# A minibinder for the DUF6593 domain-containing protein of Sphaerobolus stellatus

Target: METLYFVQHDQFSTSVVPALDSEDVLYNIESNIQSDGSRSTDILKTSEDAEKDGLQLASVSYFDWNDTVVKFGAKSFDLNAFLRRRNLYSNSRVFVGPDGQTYKWSIRGKGLELHQADSRELIVRSHPPKEGTLFSKQRHASLEIARKHVTDDSKMLDAIIITYCIMQHKLDERLQYRYP

Starting binder: MPLSPAEEEREDFILLVADAVRYYRYLERKEPLTPEEQRLREEAIDIVTTATQNGYDVEEIAERARRAR

A model of the two together, with the target as the first chain:
């Protein structure tokens, strides 16, 4: 397992780094309110060339009563087609990775876990942030990710980051409803 | 004040109902539905029906969930 860190407490306006003291930003996540009032989250991958602008991997638009829309370039997809639910009694969602395998996100306590659906291998475990106080240090949000997906398959890592952002948004919506 | 176990169970069911309403509205506009989507539609109907039969105000639940975003 290798760990990636979210630099900012707000996981929807932050950078993803391999170490908190690293200058190597892997992804930038930016959230904005659209002109129609909907929230949009853009996920950008940092260029191999440090002097070039990053590539926008995805843009996710969240609506009140309509399905979430995920854009990859010029193409748009309904979230429920991309990151589908198998039943309404759980908050689990599944997607097909770039390797053709099925992966399942599940809520585990206050965090999220990603498993390969067939083997049940743990692929990702998320760790929620903890607010700092005068007397205790902030804990940054982080993702523990299976090493093979960090070092060997950048397309799978991209999919992990995109789907995690969506799942974390949905988890936050659930928590806001319960504890407004 | 922290919720009691009974209050937490009630809030969990209310969240389920809210989610069922949201998913039903999504599927209502989608044609044709896959067999999996047809099953999910029926699950949503069952959840809403159960909530109504147990005295929950489904319209209020849906509106509260919308505002919590």
């Amino acid at each position: 397992m290798e760990t990636l860190y979210f630099v900012q407490h707000d996981q929807f306006s932050t950078s993803v780094v391999p170490a908190l003291d690293s200058e190597d930003v892997l992804y930038n996540i930016e959230s904005n309110i659209q002109s129609d009032g909907s929230r949009s989250t853009d996920i950008l991958k940092t260029s191999e060339d440090a002097e070039k602008d990053g590539l926008q991997l995805a843009s996710v638009s969240y609506f009140d009563w309509n399905d979430t829309v995920v854009k990859f370039g010029a193409k748009s997809f309904d979230l429920n087609a991309f990151l589908r639910r198998r039943n309404l009694y759980s908050n689990s969602r599944v997607f097909v990775g770039p390797d053709g395998q099925t992966y399942k996100w599940s809520i585990r306590g206050k965090g999220l876990e990603l498993h390969q659906a067939d083997s049940r291998e743990l692929i990702v475990r998320s760790h929620p942030p903890k607010e700092g106080t005068l007397f205790s240090k902030q804990r940054h949000a982080s993702l523990e990710i299976a090493r093979k997906h960090v070092t060997d398959d950048s397309k799978m890592l991209d999919a992990i980051i995109i789907t995690y952002c969506i799942m974390q948004h949905k988890l936050d919506e659930r928590l806001q409803y319960r504890y407004p | 004040m922290p919720l009691s176990p009974a209050e937490e169970e009630r809030e969990d069911f209310i969240l389920l109902v809210a989610d069922a309403v949201r998913y039903y509205r999504y599927l209502e506009r989608k044609e044709p539905l896959t067999p999996e989507e047809q099953r999910l539609r029926e699950e949503a109907i069952d959840i809403v029906t159960t909530a109504t039969q147990n005295g929950y105000d489904v319209e209020e639940i849906a509106e509260r969930a919308r505002r919590a975003r």

Every structure and outcome here is a computed prediction, not a laboratory measurement.

## Along the binder's three helices

Problem 1. Do p.Tyr26Arg and p.Leu40Ser together cost any binding?

Solution. Yes, predicted binding falls far below that of the reference, the best design so far. Tyr26 in helix 1 lies against target Asp67, Asp78 and Asn80, and Leu40 in helix 2 against target Asn87 and Leu88. Losing both packing surfaces may be why the variant cannot be placed reliably. Neither mutation is kept.

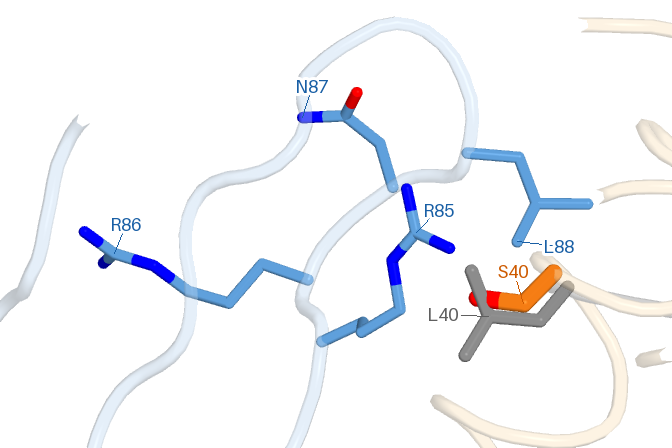
p.Leu40Ser overlaid on the earlier pose near target Arg85 to Leu88, with the old side chain gray, the new orange and the target blue. Throughout, dashed lines are the polar contacts of just the one model drawn; a bond that most other predictions lack is treated as absent in the text.

Problem 2. Is p.Ala65Pro tolerated without loss of affinity?

Solution. No, predicted affinity drops, and alanine stays. Ala65 in helix 3 rests against target Tyr177, whereas the proline variant has no dependable placement. Proline lacks a backbone NH and may distort the helix at this contact.

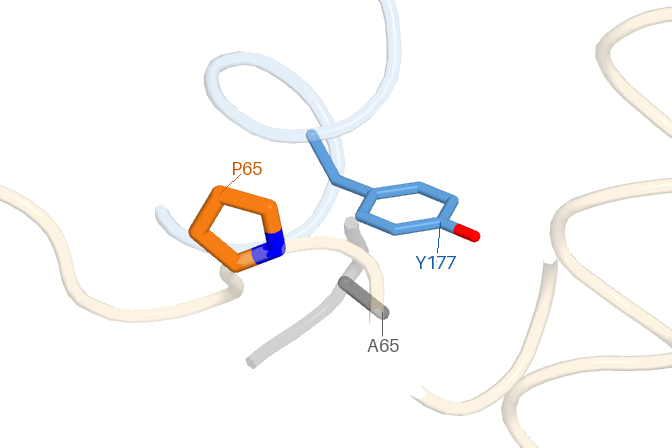
p.Ala65Pro beside target Tyr177.

Problem 3. Can you tell whether p.Val21Leu with p.Ile47Leu compromises binding?

Solution. It does in the model, so both are dropped. Val21 in helix 1 touches target Trp65, and Ile47 in helix 2 touches target Leu88 and Tyr89. The variant's position is uncertain. Since both sites remain hydrophobic, shape may matter at one or both.

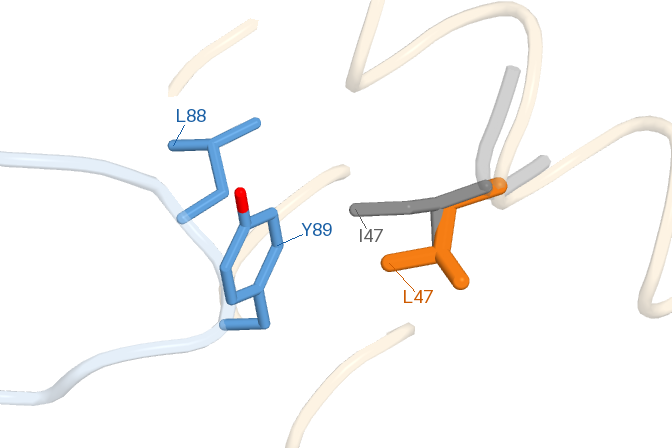
p.Ile47Leu beside target Leu88 and Tyr89.

Problem 4. Do p.Glu43Arg and p.Ile61Gly hurt binding?

Solution. Yes, the predicted harm is large, and the reference stands. Glu43 in helix 2 meets target Asn87 and Tyr89 and hydrogen-bonds to the Leu88 backbone; Ile61 only grazes target Tyr177. No reliable complex emerges. Arginine could suit that arginine-rich target loop poorly, or glycine could loosen helix 3.

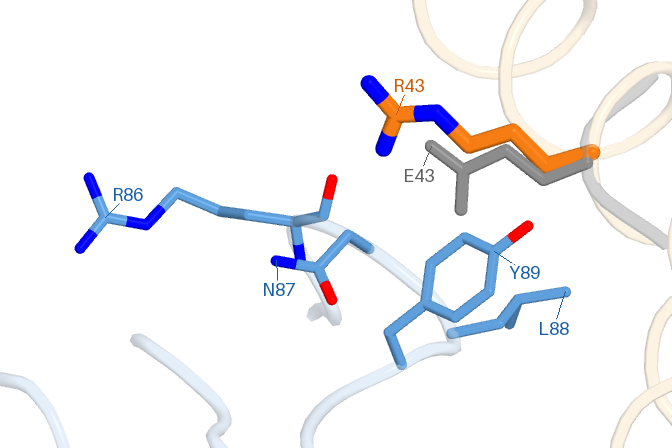
p.Glu43Arg overlaid on the earlier pose near target Arg86 to Tyr89.

## Around target Trp65, Tyr177 and Leu88

Problem 5. Does p.Arg22Lys cost any binding?

Solution. No, it gains predicted binding and becomes the reference. In helix 1, lysine keeps arginine's contact with target Trp65 and its like-charge proximity to Lys170, but loses hydrogen bonds to the backbone of target Phe63 and Asp64. Elsewhere, binder Glu8 now touches target Arg178. These contacts do not clearly explain the gain.

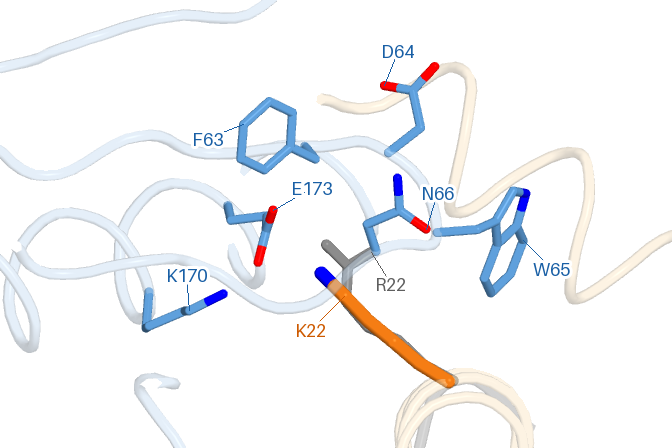
p.Arg22Lys near target Phe63 to Asn66, Lys170 and Glu173.

Problem 6. Is p.Ala68Gly tolerated without loss of affinity?

Solution. No, computed affinity falls sharply, and the mutation is discarded. Ala68, near the end of helix 3, sits against target Tyr177. Glycine removes that methyl group and favors helices less, perhaps explaining why the binding arrangement becomes uncertain.

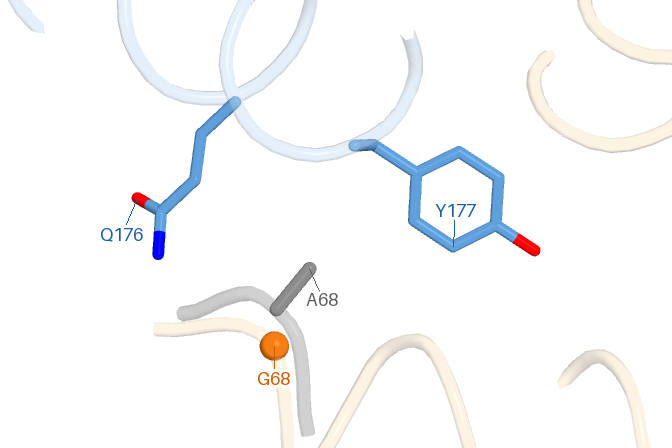
p.Ala68Gly beside target Gln176 and Tyr177.

Problem 7. Can you tell whether p.Glu43Gln compromises binding?

Solution. It doesn't; it strengthens predicted binding and joins the reference. Glutamine retains the hydrogen bond to the target Leu88 backbone and the packing against Leu88 and Tyr89. It adds a hydrogen bond to target Asn87, plausibly because its amide can both donate and accept. Binder Tyr26 also gains a hydrogen bond to target Asp78 and Ala68 reaches target Gln176, while Glu8 leaves target Arg178 and Ile47 leaves target Leu88.

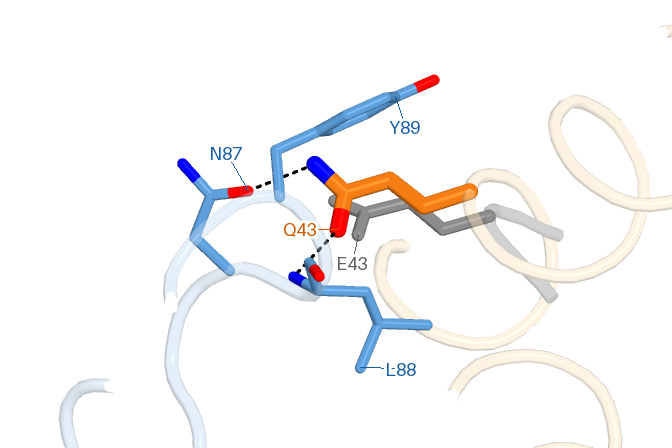
p.Glu43Gln beside target Asn87, Leu88 and Tyr89.

## The target helix bearing Tyr177 and its neighbors

Problem 8. Do p.Asp12Arg and p.Ala18Met hurt binding?

Solution. Yes, badly, according to the prediction, and neither is retained. In helix 1, Asp12 forms a salt bridge with target Arg178, while Ala18 just brushes target Trp65. The variant cannot be positioned with confidence. Charge reversal could turn attraction into repulsion, but this step cannot separate the mutations.

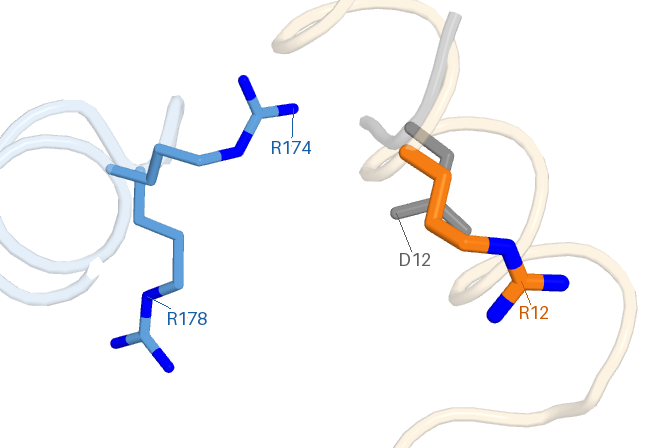
p.Asp12Arg beside target Arg174 and Arg178.

Problem 9. Does p.Ala65Glu cost any binding?

Solution. Yes, much predicted binding is lost, so alanine remains. Glutamate still touches target Tyr177, but binder Tyr26 and Arg64 lose hydrogen bonds to target Asp78 and the Tyr177 backbone, and Ala68 leaves target Gln176. New links from binder Tyr23 to target Asn80 and Arg93, and from Glu36 to target Arg86, do not compensate. Taken with proline, this suggests the site prefers a small, helix-friendly residue.

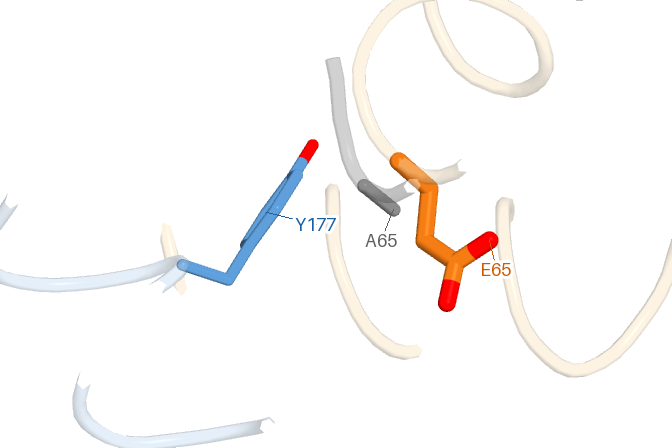
p.Ala65Glu beside target Tyr177.

Problem 10. Are p.Ala18Met and p.Glu60Arg tolerated without loss of affinity?

Solution. Yes, predicted affinity is about unchanged, and the reference stays. Met18 reaches target Tyr177, but binder Ala62, Ala65 and Ala68 lose contacts with target Trp65, Tyr177 and Gln176, respectively. Position 60 in helix 3 has no lasting target contact with either residue. Tolerance of methionine here casts suspicion on p.Asp12Arg in step 8, without proving it.

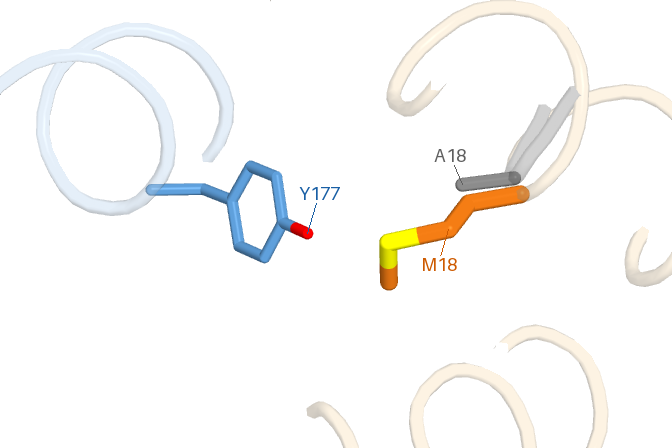
p.Ala18Met beside target Tyr177.

Problem 11. Can you tell whether p.Lys22Glu with p.Ala68Leu compromises binding?

Solution. It doesn't; modelled binding strengthens, and both enter the reference. Glu22 keeps the target Trp65 contact and adds a backbone hydrogen bond with Asn66, despite the like charge of nearby Asp64. Leu68 offers target Gln176 and Tyr177 more nonpolar surface than alanine did. Binder Leu15 and Asp19 now engage target Trp65, which binder Ala62 and Arg66 release, and Asp19 gains a salt bridge to target Arg174. Neither mutation can be credited alone.

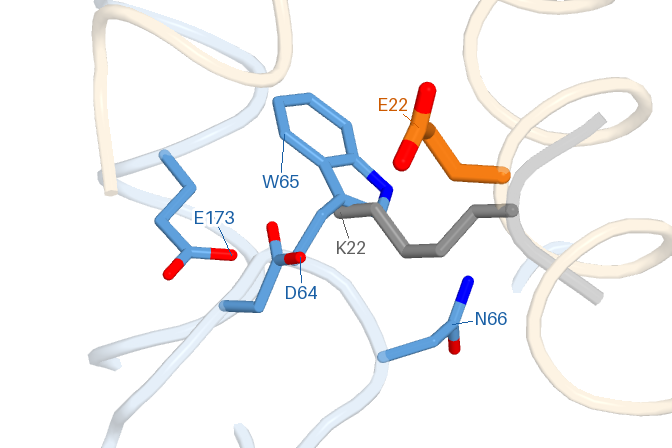
p.Lys22Glu near target Asp64, Trp65, Asn66 and Glu173.

## The edges of the interface

Problem 12. Does p.Arg69Trp hurt binding?

Solution. Yes, it is predicted to hurt greatly, and arginine stays. The binder's last residue only skims target Ser38, Phe63 and Glu173, yet tryptophan leaves no trustworthy arrangement. Such light contacts explain little, though a bulky ring may fit poorly here.

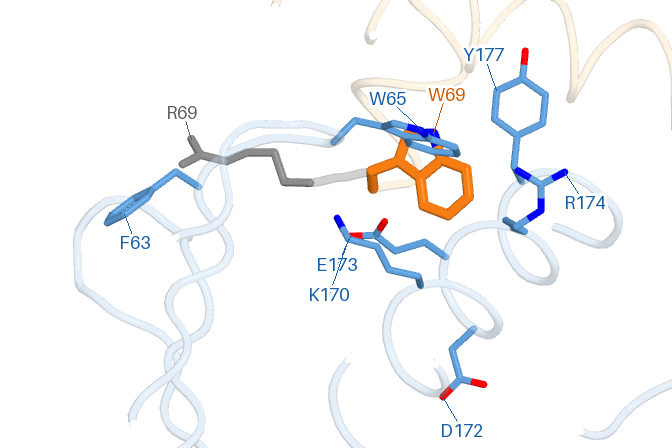
p.Arg69Trp overlaid on the earlier pose near target Phe63, Trp65, Glu173 and Tyr177.

Problem 13. Does p.Arg29Ile cost any binding?

Solution. No cost; predicted binding holds, and the reference is unchanged. Arg29, late in helix 1, lightly touches target Asn66 and Asp67, while isoleucine makes no persistent contact. Those fringe interactions apparently contribute little.

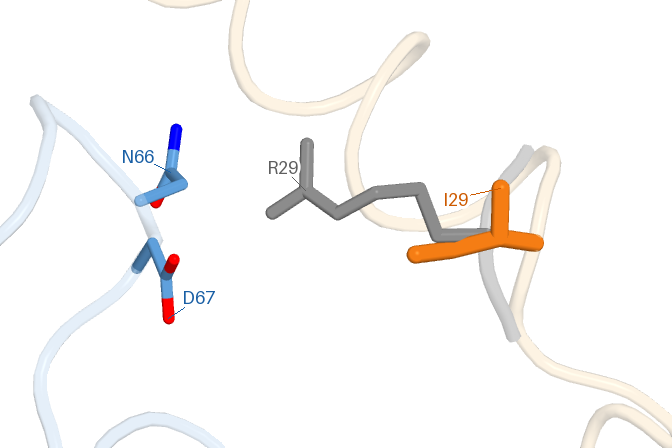
p.Arg29Ile near target Asn66 and Asp67.

Problem 14. Is p.Tyr26Val tolerated without loss of affinity?

Solution. No, expected affinity declines, so tyrosine stays. Its ring spans target Asn66, Asp78 and Asn80, with a hydrogen bond to Asp78; valine touches only Asn66 and Asp67. Binder Glu22 also loses its bond with Asn66, although Tyr23 gains contact there and Ile47 regains target Leu88. Tyrosine's ring and hydroxyl, absent from both replacements tried, probably suit this polar patch.

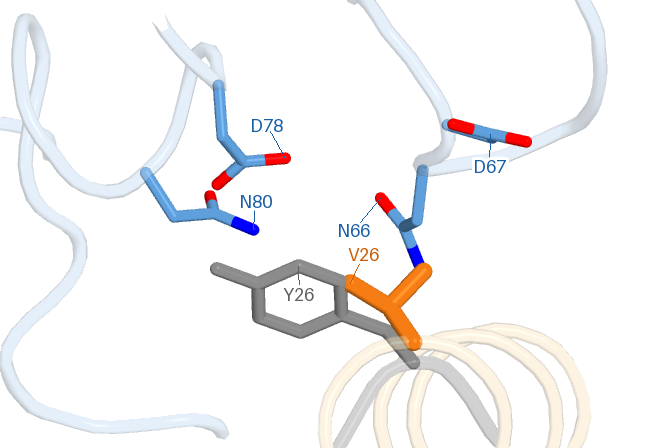
p.Tyr26Val near target Asn66, Asp67, Asp78 and Asn80.

Problem 15. Can you tell whether p.Glu11Thr with p.Glu36Trp compromises binding?

Solution. It does, severely, in the prediction, and both are set aside. Glu11 in helix 1 lies along target Arg178, and Glu36 in helix 2 forms a salt bridge with target Arg84. The variant finds no convincing position. Each mutation removes an acid beside an arginine, so either could be responsible.

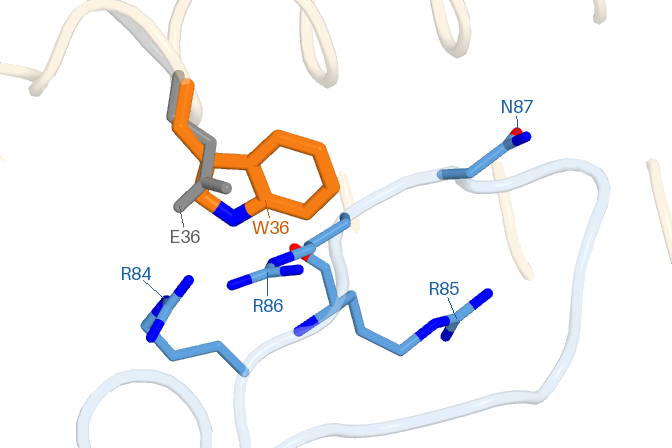
p.Glu36Trp overlaid on the earlier pose near target Arg84 to Asn87.

Problem 16. Does p.Arg64Phe hurt binding?

Solution. Yes, computed binding is far weaker, and arginine is retained. Phenylalanine in helix 3 still lies against target Tyr177 but cannot reproduce arginine's hydrogen bond to its backbone. Binder Glu8 and Glu11 also lose target Arg178, suggesting that this bond helps hold the neighboring contacts in place.

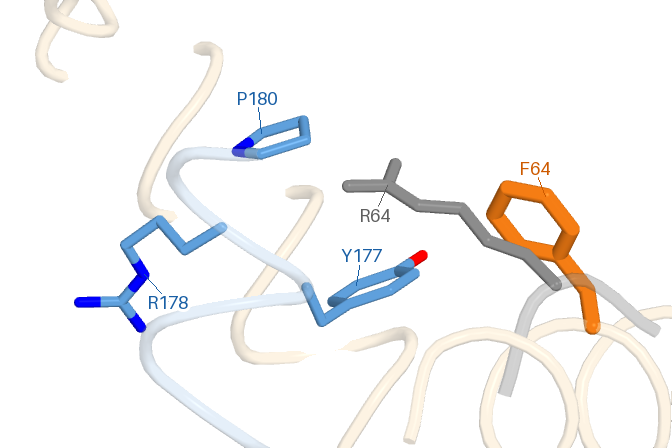
p.Arg64Phe near target Tyr177, Arg178 and Pro180.

## The whole interface

The best design comes from step 11 and carries p.Arg22Glu, p.Glu43Gln and p.Ala68Leu. Its modelled interface is confident, and its predicted binding is far better than the start's.

Final binder: MPLSPAEEEREDFILLVADAVEYYRYLERKEPLTPEEQRLREQAIDIVTTATQNGYDVEEIAERARRLR

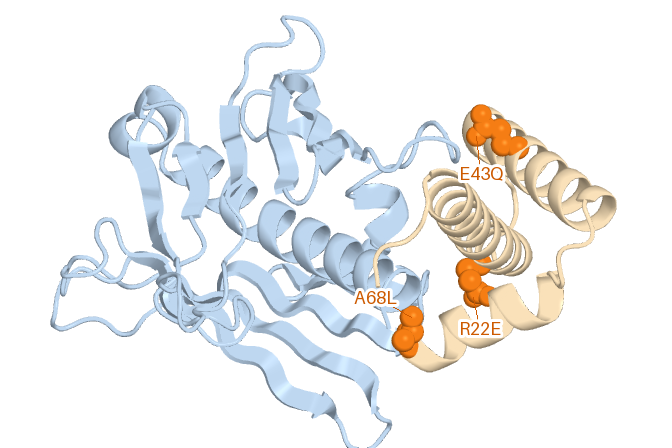
The final complex, with the target pale blue, the binder pale orange and the side chains changed from the start as orange spheres.

The predictions favor nonpolar cover for target Tyr177 from binder Ile14, Leu15, Ala18, Ala65 and Leu68, with Arg64 bonding to its backbone. Position 65 seems to need a small residue. Target Trp65 is held by binder Leu15, Asp19, Glu22 and Ala65, with either charge workable at 22. Binder acids at 8, 11, 12, 19 and 36 complement target Arg84, Arg85, Arg174 and Arg178, although none is tested alone.

They also favor tyrosine at binder position 26 for target Asp78 and Asn80, and a neutral amide at 43, flanked by hydrophobic Leu40 and Ile47, for the target's Asn87 to Tyr89 loop. Positions 29 and 60 appear more forgiving. The models argue against proline or glutamate at 65, glycine at 68, valine at 26, phenylalanine at 64 and tryptophan at 69, and more tentatively against removing acids that face the target's arginines.